Design review: a nanobody against an Amycolatopsis carrier domain

The target is a carrier domain-containing protein from Amycolatopsis, and the sequence used may be one domain of it. The binder is a nanobody, numbered sequentially along the chain.

Target sequence: MTVYERVEAMLTKAFGVEPEAISREATFDEMDLDSLAQVEFSEVLSEAFGFDLDSEEFVKLENLGELIDMLERQEARA

Starting binder sequence: QVQLVETGGGLVQPGGSLRLSCTASGFDFSKHFMTWYRQAPGKQRELVAVIEAGDGTRNYTDSVRGRFTISRDNTKNMVYLQMNSLKPEDTAVYYCNVLGSSSWGQGTQVTVSS

Folding the sequences together gives this model.
């Protein structure tokens, strides 16, 4: 599965995000992910990918596409 | 390397108050979400509160909303948890952290007992 497909599955299955709300352009607010959900999501991501997220990069993210790009970069280095 | 030191715990009666402090280092503090977690004996660690980067938005789990307040001092690299109206169910070791980090401090014990 691509990084996008893995993350989409997490959002739908673990966080209840409607598939129609998921796109590279979607913001966390548009997916109804408040700050508590974002912290929980970061923990699920770290466990699934096997590395700590770069917290400084994470807080700068504007949308899901930027998150996907960050994860792809870190996974490629692993 | 992320380092976190929690202080301010203690023994308090139900209805009492405590203020926890966390000193953070090893990252650019003001640019990160800071969190408080707690872990009661025999339970998994649970998220309690989050404060967004800068002087950002605060959010809380329902069990503490209205009783606990998270705050930060970006000039001192500190995050705080003001805990009011404490209940025996709040008894736990409290940990702060930064979003995305798997590094944990030793925590600070809060015990609420008559």
């Amino acid at each position: 599965m691509t990084v996008y497909e893995r993350v989409e599955a997490m959002l739908t299955k673990a966080f209840g995000v409607e598939p129609e709300a998921i796109s590279r352009e979607a913001t966390f607010d548009e997916m109804d992910l408040d700050s508590l959900a974002q912290v929980e999501f970061s923990e699920v991501l770290s466990e699934a990918f096997g590395f700590d997220l770069d917290s400084e990069e994470f807080v700068k993210l504007e949308n899901l596409g930027e998150l996907i790009d960050m994860l792809e970069r870190q996974e490629a280095r692993a | 390397q992320v380092q976190l030191v929690e202080t301010g715990g203690g023994l308090v009666q139900p209805g009492g108050s405590l203020r926890l402090s966390c000193t953070a280092s090893g990252f650019d503090f003001s640019k990160h979400f800071m969190t408080w977690y707690r872990q009661a004996p025999g339970k998994q660690r649970e998220l309690v509160a989050v404060i967004e980067a800068g002087d950002g938005t605060r959010n809380y789990t329902d069990s503490v909303r209205g009783r606990f307040t998270i705050s930060r001092d970006n000039t001192k690299n500190m995050v705080y948890l003001q805990m009011n109206s404490l209940k025996p169910e709040d008894t736990a070791v409290y940990y702060c952290n930064v979003l995305g980090s798997s590094s944990w401090g030793q925590g600070t014990q809060v015990t609420v007992s008559s």

The site poses a mixed chemical problem. Target residues Leu36, Val39, Phe51, Leu53, Phe58 and Val59 offer apolar surface, but Asp34, Glu40, Glu43, Glu47, Asp52 and Glu56 surround it with negative charge. A binder has to bury greasy side chains in the middle while satisfying, or at least not repelling, the acids at the rim. The starting binder brings three loops (CDR1, CDR2 and CDR3) and a few framework residues to this surface.

Every structure and every gain, loss or tie below is a computed estimate, not a measurement. Each mutant is built on the parent, the best design so far, and replaces it only when predicted to bind better.

1. With T35R, the complex is predicted to be far more loosely bound. Thr35 of the binder, in CDR1, rests against target Val39 in the parent. The mutant's placement is too uncertain to read new contacts for Arg35. A likely reason for the drop is that a long, charged side chain replaces a small one beside an apolar residue.

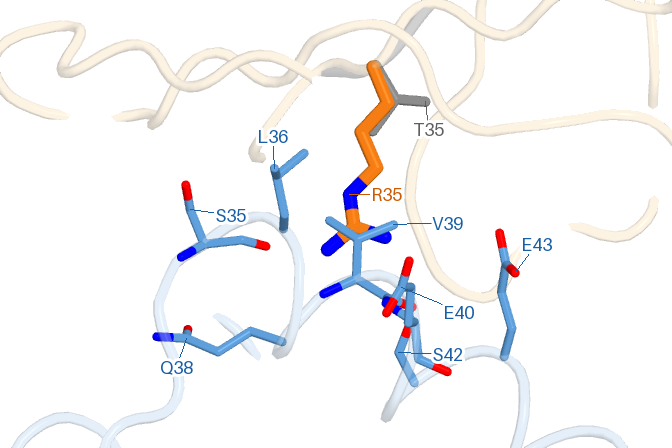
Close-up of T35R laid onto the parent's pose, with the old side chain in gray, the new one in orange and target residues including Leu36, Val39 and Glu43 in blue. Only one of the repeated predictions is pictured each time, with dashes for its possible hydrogen bonds; the text counts only contacts that most of the models share.

2. Against the target, the form carrying D28G, V50N and S102N is predicted to perform far worse than the parent. Binder Asp28 (CDR1) sits near Glu56, an unfavorable pairing of like charges that glycine would remove. Val50 (CDR2) lies against Ser35, Leu36 and Val39, and Ser102 (CDR3) hydrogen-bonds to Asp52 through both backbone and side chain. The new contacts can't be read with confidence. Polar Asn50 facing Leu36 and Val39 may contribute, but the three changes are not separated.

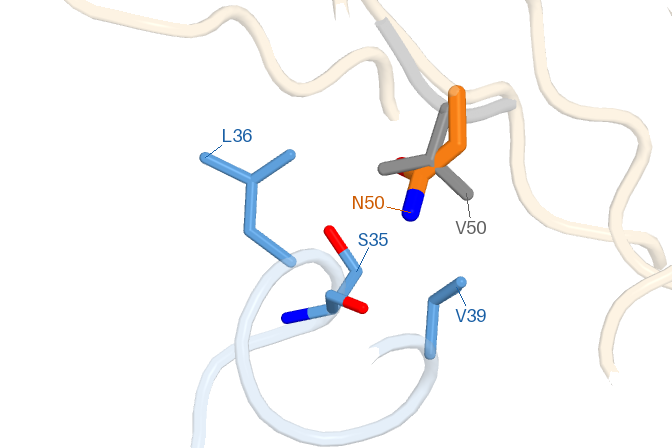
Close-up of V50N laid onto the parent's pose, with target residues Ser35, Leu36 and Val39.

3. For F33Y, N59Y and L99I together, predicted binding to the target is much lower. In the parent, Phe33 (CDR1) touches Val59, Asn59 (CDR2) hydrogen-bonds to Asp34 and touches Leu36, and Leu99 (CDR3) covers Val39, Ser42 and Phe58 while its backbone hydrogen-bonds to Ser55. No reliable contacts emerge for the replacements. Tyr33 would bring a polar hydroxyl toward apolar Val59, a possible cost among several.

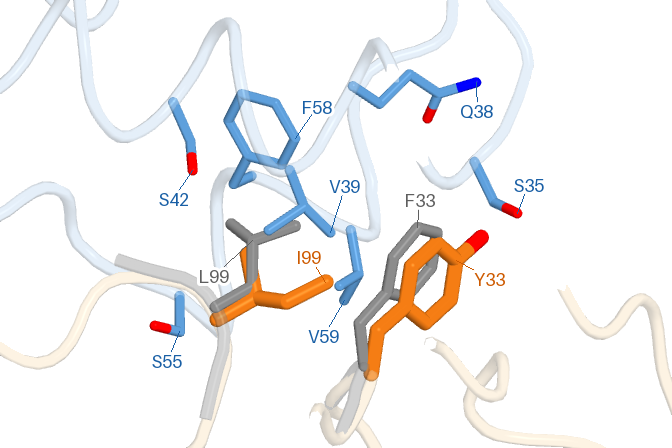
Close-up of L99I and F33Y laid onto the parent's pose, with target residues including Val39, Ser42, Phe58 and Val59.

4. The V50Q mutant shows strongly reduced predicted binding. Here the change in CDR2 stands alone: Val50, which sits against target Ser35, Leu36 and Val39, gives way to a longer, polar glutamine whose own contacts remain unclear. The probable problem is polarity, since an amide is a poor substitute for an apolar side chain beside Leu36 and Val39.

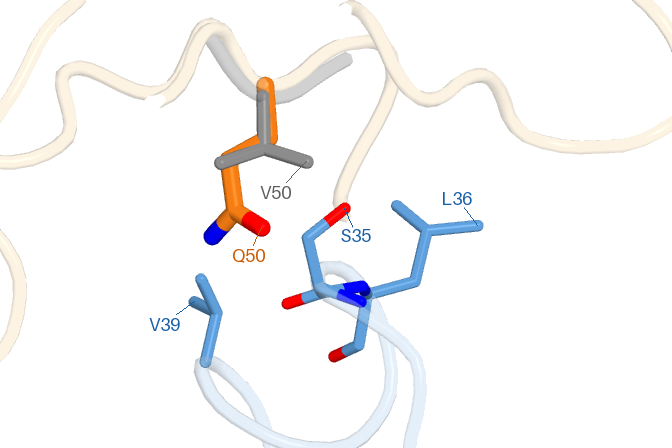
Close-up of V50Q laid onto the parent's pose, with target residues Ser35, Leu36 and Val39.

5. S101I is predicted to be neutral for affinity. Ser101 in CDR3 makes only marginal contact with target Asp52 and Ser55, and Ile101 does the same. With so little interface at stake, swapping a small polar side chain for a larger apolar one plausibly has little to act on. The parent is unchanged.

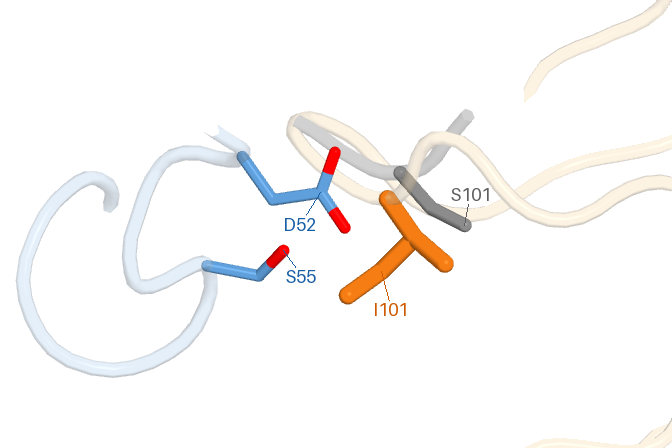
Close-up of S101I, with target residues Asp52 and Ser55.

6. Within the binder, the combined changes H32Y, L99E and S102L are not predicted to alter affinity appreciably, although the binder shifts on the target. His32 (CDR1) gives up Ser55 and Glu56, including a hydrogen bond to the Glu56 backbone, and Tyr32 meets Val59 instead. Glu99 keeps only Phe58 of Leu99's contacts. Leu102 touches Asp52 and forms a backbone-to-backbone hydrogen bond with Leu53. Elsewhere, Phe33 loses Val59, Thr35 loses Val39 and Tyr37 loses its hydrogen bond to Glu43, while framework Val2 gains Ser55 and Glu56. These gains and losses may roughly offset each other.

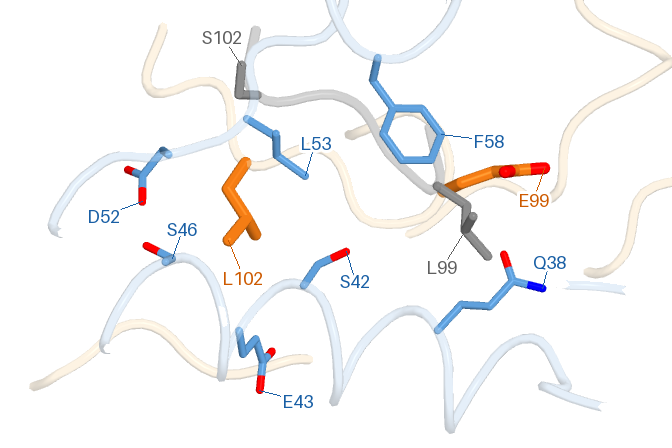
Close-up of L99E and S102L, the old binder laid onto the new pose, with target residues including Ser42, Asp52, Leu53 and Phe58.

7. With D28Q, F33Y and L99V, the complex is predicted to be more loosely bound. The parent's Asp28 lies near like-charged Glu56, Phe33 touches Val59, and Leu99 spans Val39, Ser42 and Phe58. The modelled replacements have no dependable contacts. Removing the charge at position 28 evidently does not rescue the set. Tyrosine's hydroxyl near Val59 may again be a burden, though this mutant cannot isolate it.

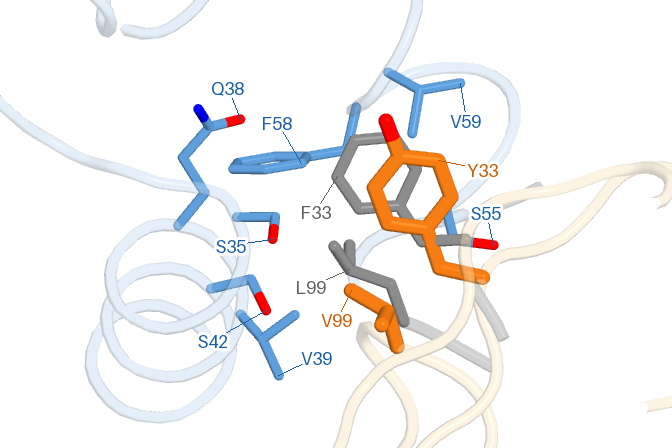
Close-up of L99V and F33Y, with target residues including Val39, Ser42, Phe58 and Val59.

8. Against the target, the L99R, G100E and S102F form is predicted to perform worse than the parent. All three changes fall in CDR3, where Leu99 covers apolar surface, Gly100 shares a backbone-to-backbone hydrogen bond with Leu53, and Ser102 hydrogen-bonds to Asp52. What replaces these contacts is uncertain. One plausible liability is Glu100, which adds negative charge to a loop facing an acidic target.

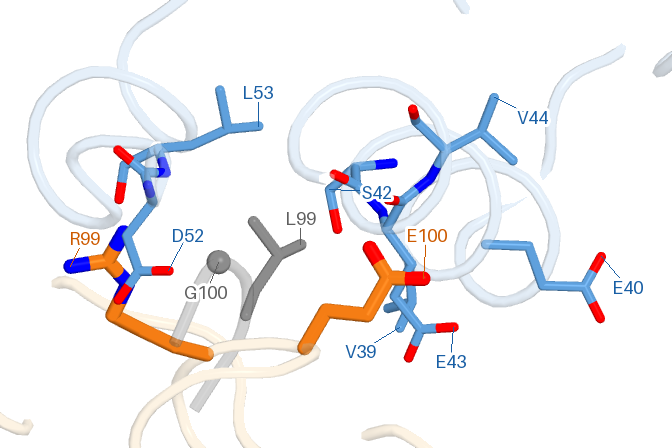
Close-up of L99R and G100E laid onto the parent's pose, with target residues including Val39, Glu43, Asp52 and Leu53.

9. For F33Y, E52N and L99I, predicted binding to the target is lower. Phe33 and Leu99 provide the parent's contacts with Val59 and with Val39, Ser42 and Phe58, while Glu52 (CDR2) touches Ser35. The new side chains cannot be placed with confidence. Asn52 removes a negative charge, yet the set still loses ground. The more polar Tyr33 is a candidate cause, not a proven one.

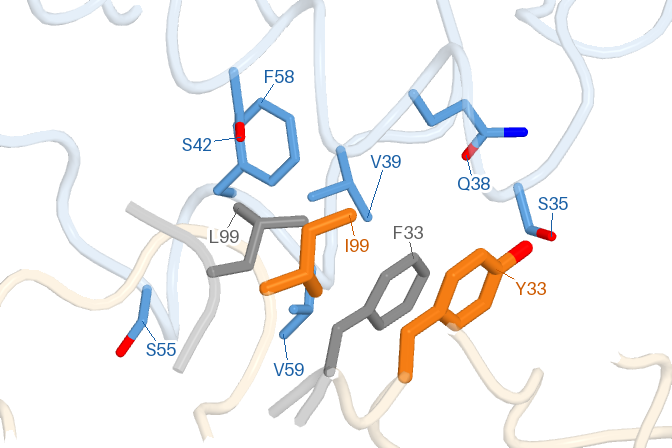
Close-up of L99I and F33Y, with target residues including Val39, Ser42, Phe58 and Val59.

10. The H32N, E52L and S102N mutant shows strongly reduced predicted binding. His32 contacts Ser55 and Glu56 and hydrogen-bonds to the latter's backbone; Glu52 touches Ser35; Ser102 hydrogen-bonds to Asp52. None of the replacements has a trustworthy set of contacts. Asn32 is smaller than histidine and may cover less of Ser55 and Glu56, but the blame cannot be divided.

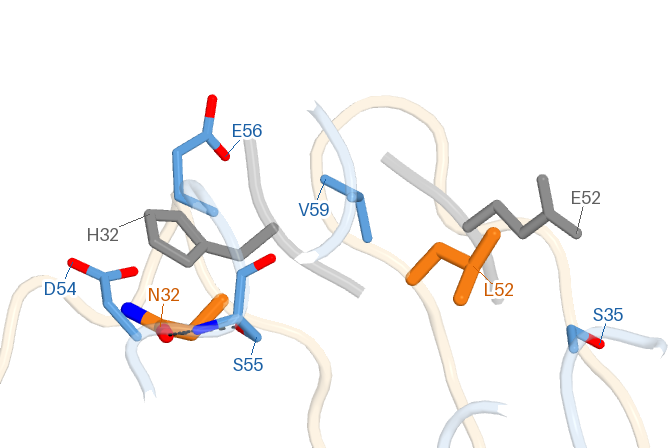
Close-up of H32N and E52L, with target residues including Ser35, Ser55 and Glu56.

11. D28I, N59V and G100L together are predicted to reduce affinity. Ile28 removes the like-charge clash with Glu56, but Val59 cannot reproduce the side-chain hydrogen bond from Asn59 to target Asp34. That loss is a reasonable partial explanation. Gly100, which pairs with Leu53 through the backbone, also becomes a much bulkier leucine. The mutant's actual contacts remain unresolved.

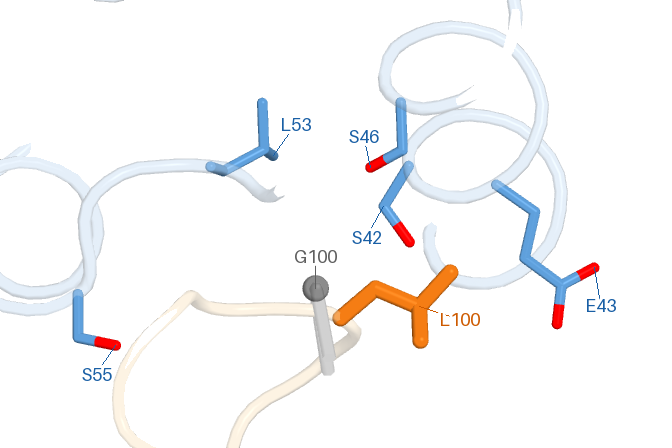
Close-up of G100L, with target residues including Glu43, Ser46, Leu53 and Ser55.

12. Within the binder, the F33W change increases the predicted affinity for the target. Phe33 in CDR1 touches only Val59; Trp33 keeps that contact and adds Ser35, Gln38 and Val39. Neighboring His32 also gains a hydrogen bond to Ser55. The larger aromatic surface probably accounts for the broader coverage, and no other change shares the credit. F33W is carried forward, so the parent now has Trp33.

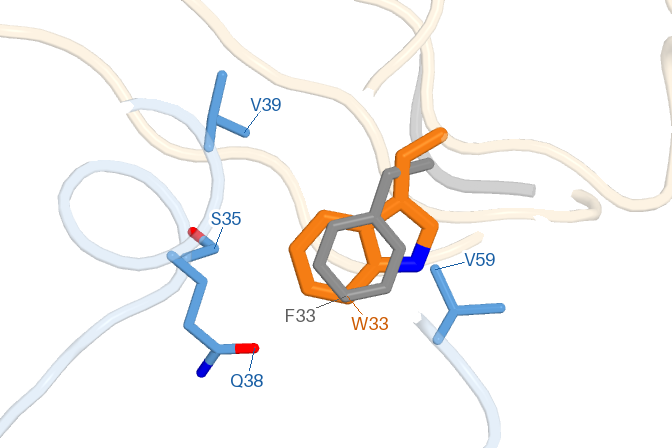
Close-up of F33W, with target residues Ser35, Gln38, Val39 and Val59.

13. With K31R, L99P and S102D, the complex is predicted to be about as tightly bound as the parent. Lys31 (CDR1) forms a salt bridge with Glu56, whereas Arg31 ends up near like-charged Lys60. Pro99 retains Val39 and the backbone hydrogen bond to Ser55 but loses Ser42, Phe58 and side-chain contact with Ser55. Asp102 trades hydrogen bonds to Asp52 for like-charge proximity. His32 loses Ser55, and Asn59 touches Asp34 without hydrogen-bonding to it. The contacts suggest a loss, so they do not explain the tie.

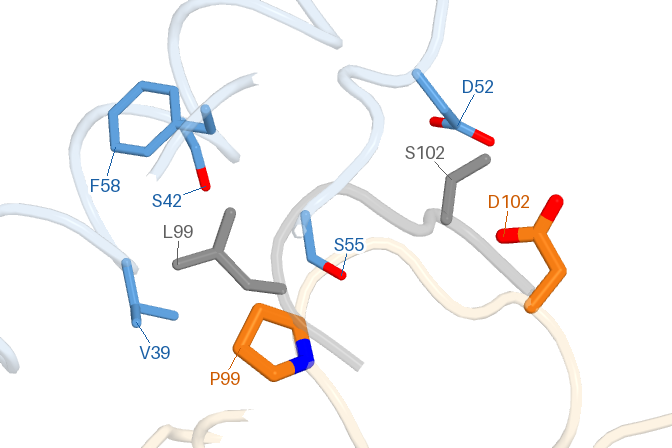
Close-up of L99P and S102D, with target residues including Val39, Ser42, Asp52 and Phe58.

14. Against the target, the D55G form is predicted to perform worse than the parent. Neither Asp55 nor Gly55, in CDR2, makes a steady contact with the target. Even so, His32 loses its hydrogen bond to Ser55 and Asn59 loses its bond to Ser35. The effect may therefore be indirect, but the contacts do not show how it arises.

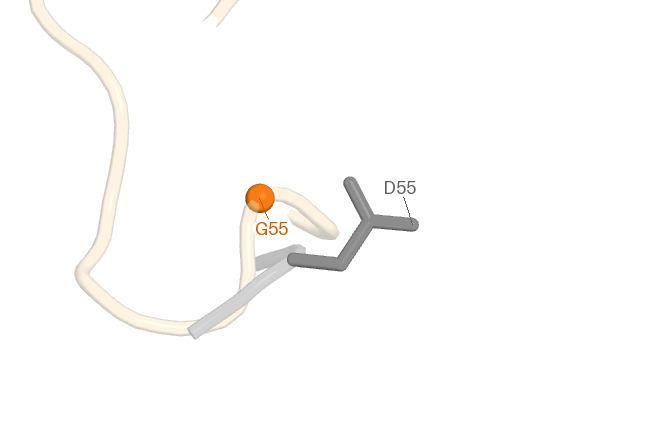
Close-up of D55G, with no target residue close enough to be drawn.

15. For N59L, L99Y and S101V, predicted binding to the target is much lower. The parent's Asn59 hydrogen-bonds to Asp34 and Ser35 and also touches Leu36. Leucine cannot make those side-chain hydrogen bonds, which may explain part of the drop. Leu99 has broad contacts around Val39 and Phe58, while Ser101 only grazes Asp52. No new contacts are secure.

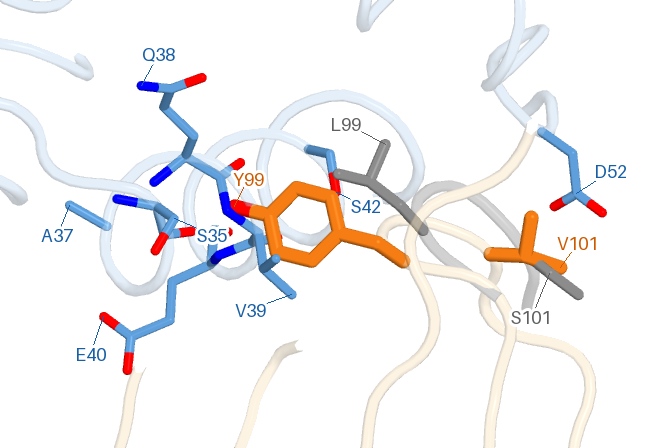
Close-up of L99Y and S101V laid onto the parent's pose, with target residues including Val39, Glu40, Ser42 and Asp52.

16. The T35S, N59L and G100F mutant shows strongly reduced predicted binding. Thr35 rests on Val39, Asn59 hydrogen-bonds to Asp34 and Ser35, and Gly100 pairs with Leu53 through the backbone. The fate of these contacts is unclear. Losing the hydrogen-bonding side chain at 59 is again a plausible cost, and so is the bulk of Phe100; the mutant does not separate them.

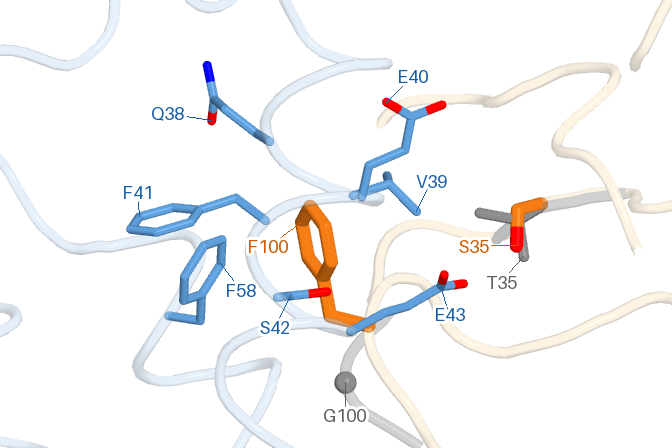
Close-up of G100F and T35S laid onto the parent's pose, with target residues including Val39, Phe41, Glu43 and Phe58.

17. E52L, R58A and S102K together are predicted to enhance affinity. In CDR2, Leu52 grazes Ser35 much as Glu52 does, and position 58 has no steady target contact before or after. In CDR3, Lys102 reaches Ser46, Gly50 and Phe51, and its side chain hydrogen-bonds to the Gly50 backbone. The backbone bond to Asp52 survives, though Asn59 loses its bond to Asp34. A long, positive side chain plausibly suits this acidic region, but the benefit belongs to the set. All three changes join F33W in the parent.

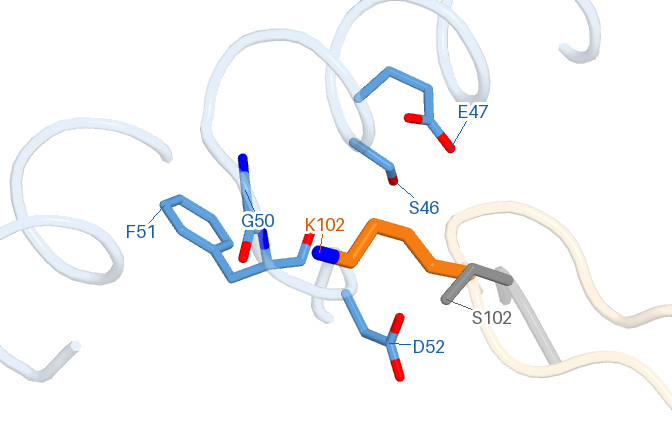
Close-up of S102K, with target residues Ser46, Glu47, Gly50, Phe51 and Asp52.

18. Within the binder, the W33I, S101D and S103T changes greatly decrease the predicted affinity for the target. Trp33 spans Ser35, Gln38, Val39 and Val59, and isoleucine is smaller and not aromatic. Ser101 and Ser103 only graze Asp52, where Asp101 would introduce a like charge. Losing the tryptophan's surface is the likelier main cost, but the new contacts are uncertain and the changes arrive together.

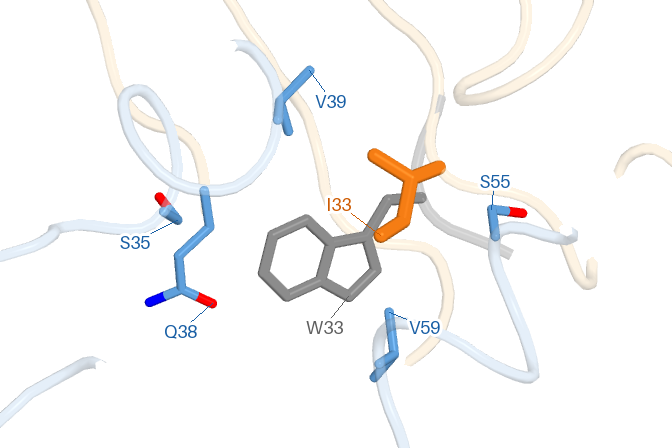
Close-up of W33I, with target residues Ser35, Gln38, Val39, Ser55 and Val59.

19. With W33S, the complex is predicted to be far more loosely bound. This single change replaces the large aromatic side chain over Ser35, Gln38, Val39 and Val59 with a small polar one, whose contacts cannot be assigned reliably. The most economical inference is that serine is too small to cover the same apolar surface.

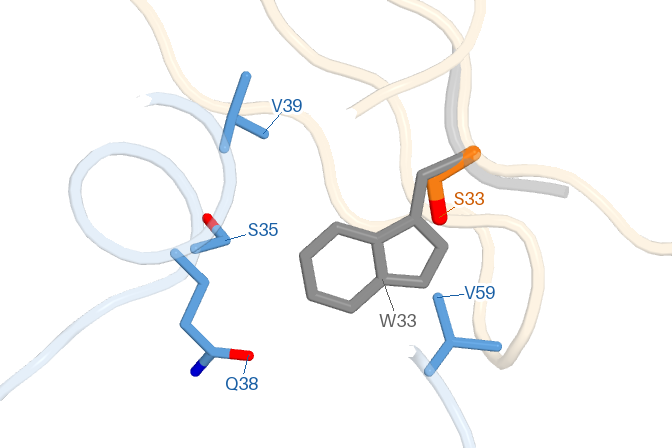
Close-up of W33S laid onto the parent's pose, with target residues Ser35, Gln38, Val39 and Val59.

The best design overall carries F33W, E52L, R58A and S102K. It is predicted to bind far better than the starting binder, with moderate confidence in its modelled interface.

Final binder sequence: QVQLVETGGGLVQPGGSLRLSCTASGFDFSKHWMTWYRQAPGKQRELVAVILAGDGTANYTDSVRGRFTISRDNTKNMVYLQMNSLKPEDTAVYYCNVLGSKSWGQGTQVTVSS

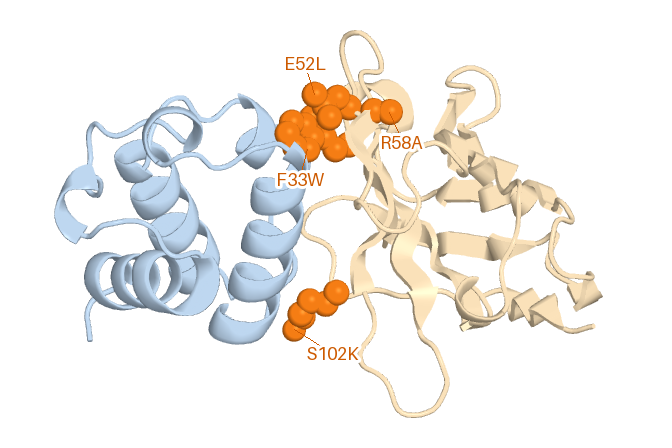
The whole final complex, with the target in pale blue, the binder in pale orange and the side chains that differ from the start as orange spheres.

What this target wants from a binder, as far as the predictions go, is an apolar center with selective polar contacts around it. Position 33 favors a broad aromatic: tryptophan gains over phenylalanine, and serine alone loses heavily. Position 50 favors apolar valine over glutamine near Leu36 and Val39. Position 35 favors a small side chain over arginine; serine there is tested only in company.

Around that center, Asn59 is worth keeping for its polar contacts, since every mutant replacing it falls, though never through that change alone. Gly100 has a similar record, which makes added bulk or negative charge there a risk. Leu99 offers broad apolar contact, but mixed mutants with glutamate or proline there hold level, so its requirement is less settled. Lys31 suits Glu56 by charge, and His32 can reach Ser55 and Glu56.

At position 102, a long, positive lysine looks attractive beside Gly50 and Asp52, although its gain is shared with E52L and R58A. Position 101 accepts isoleucine, while Asp55 merits caution despite lacking direct contact. The predictions favor avoiding small or polar replacements at the apolar center, and they give reason to be wary of new negative charge facing the acidic rim.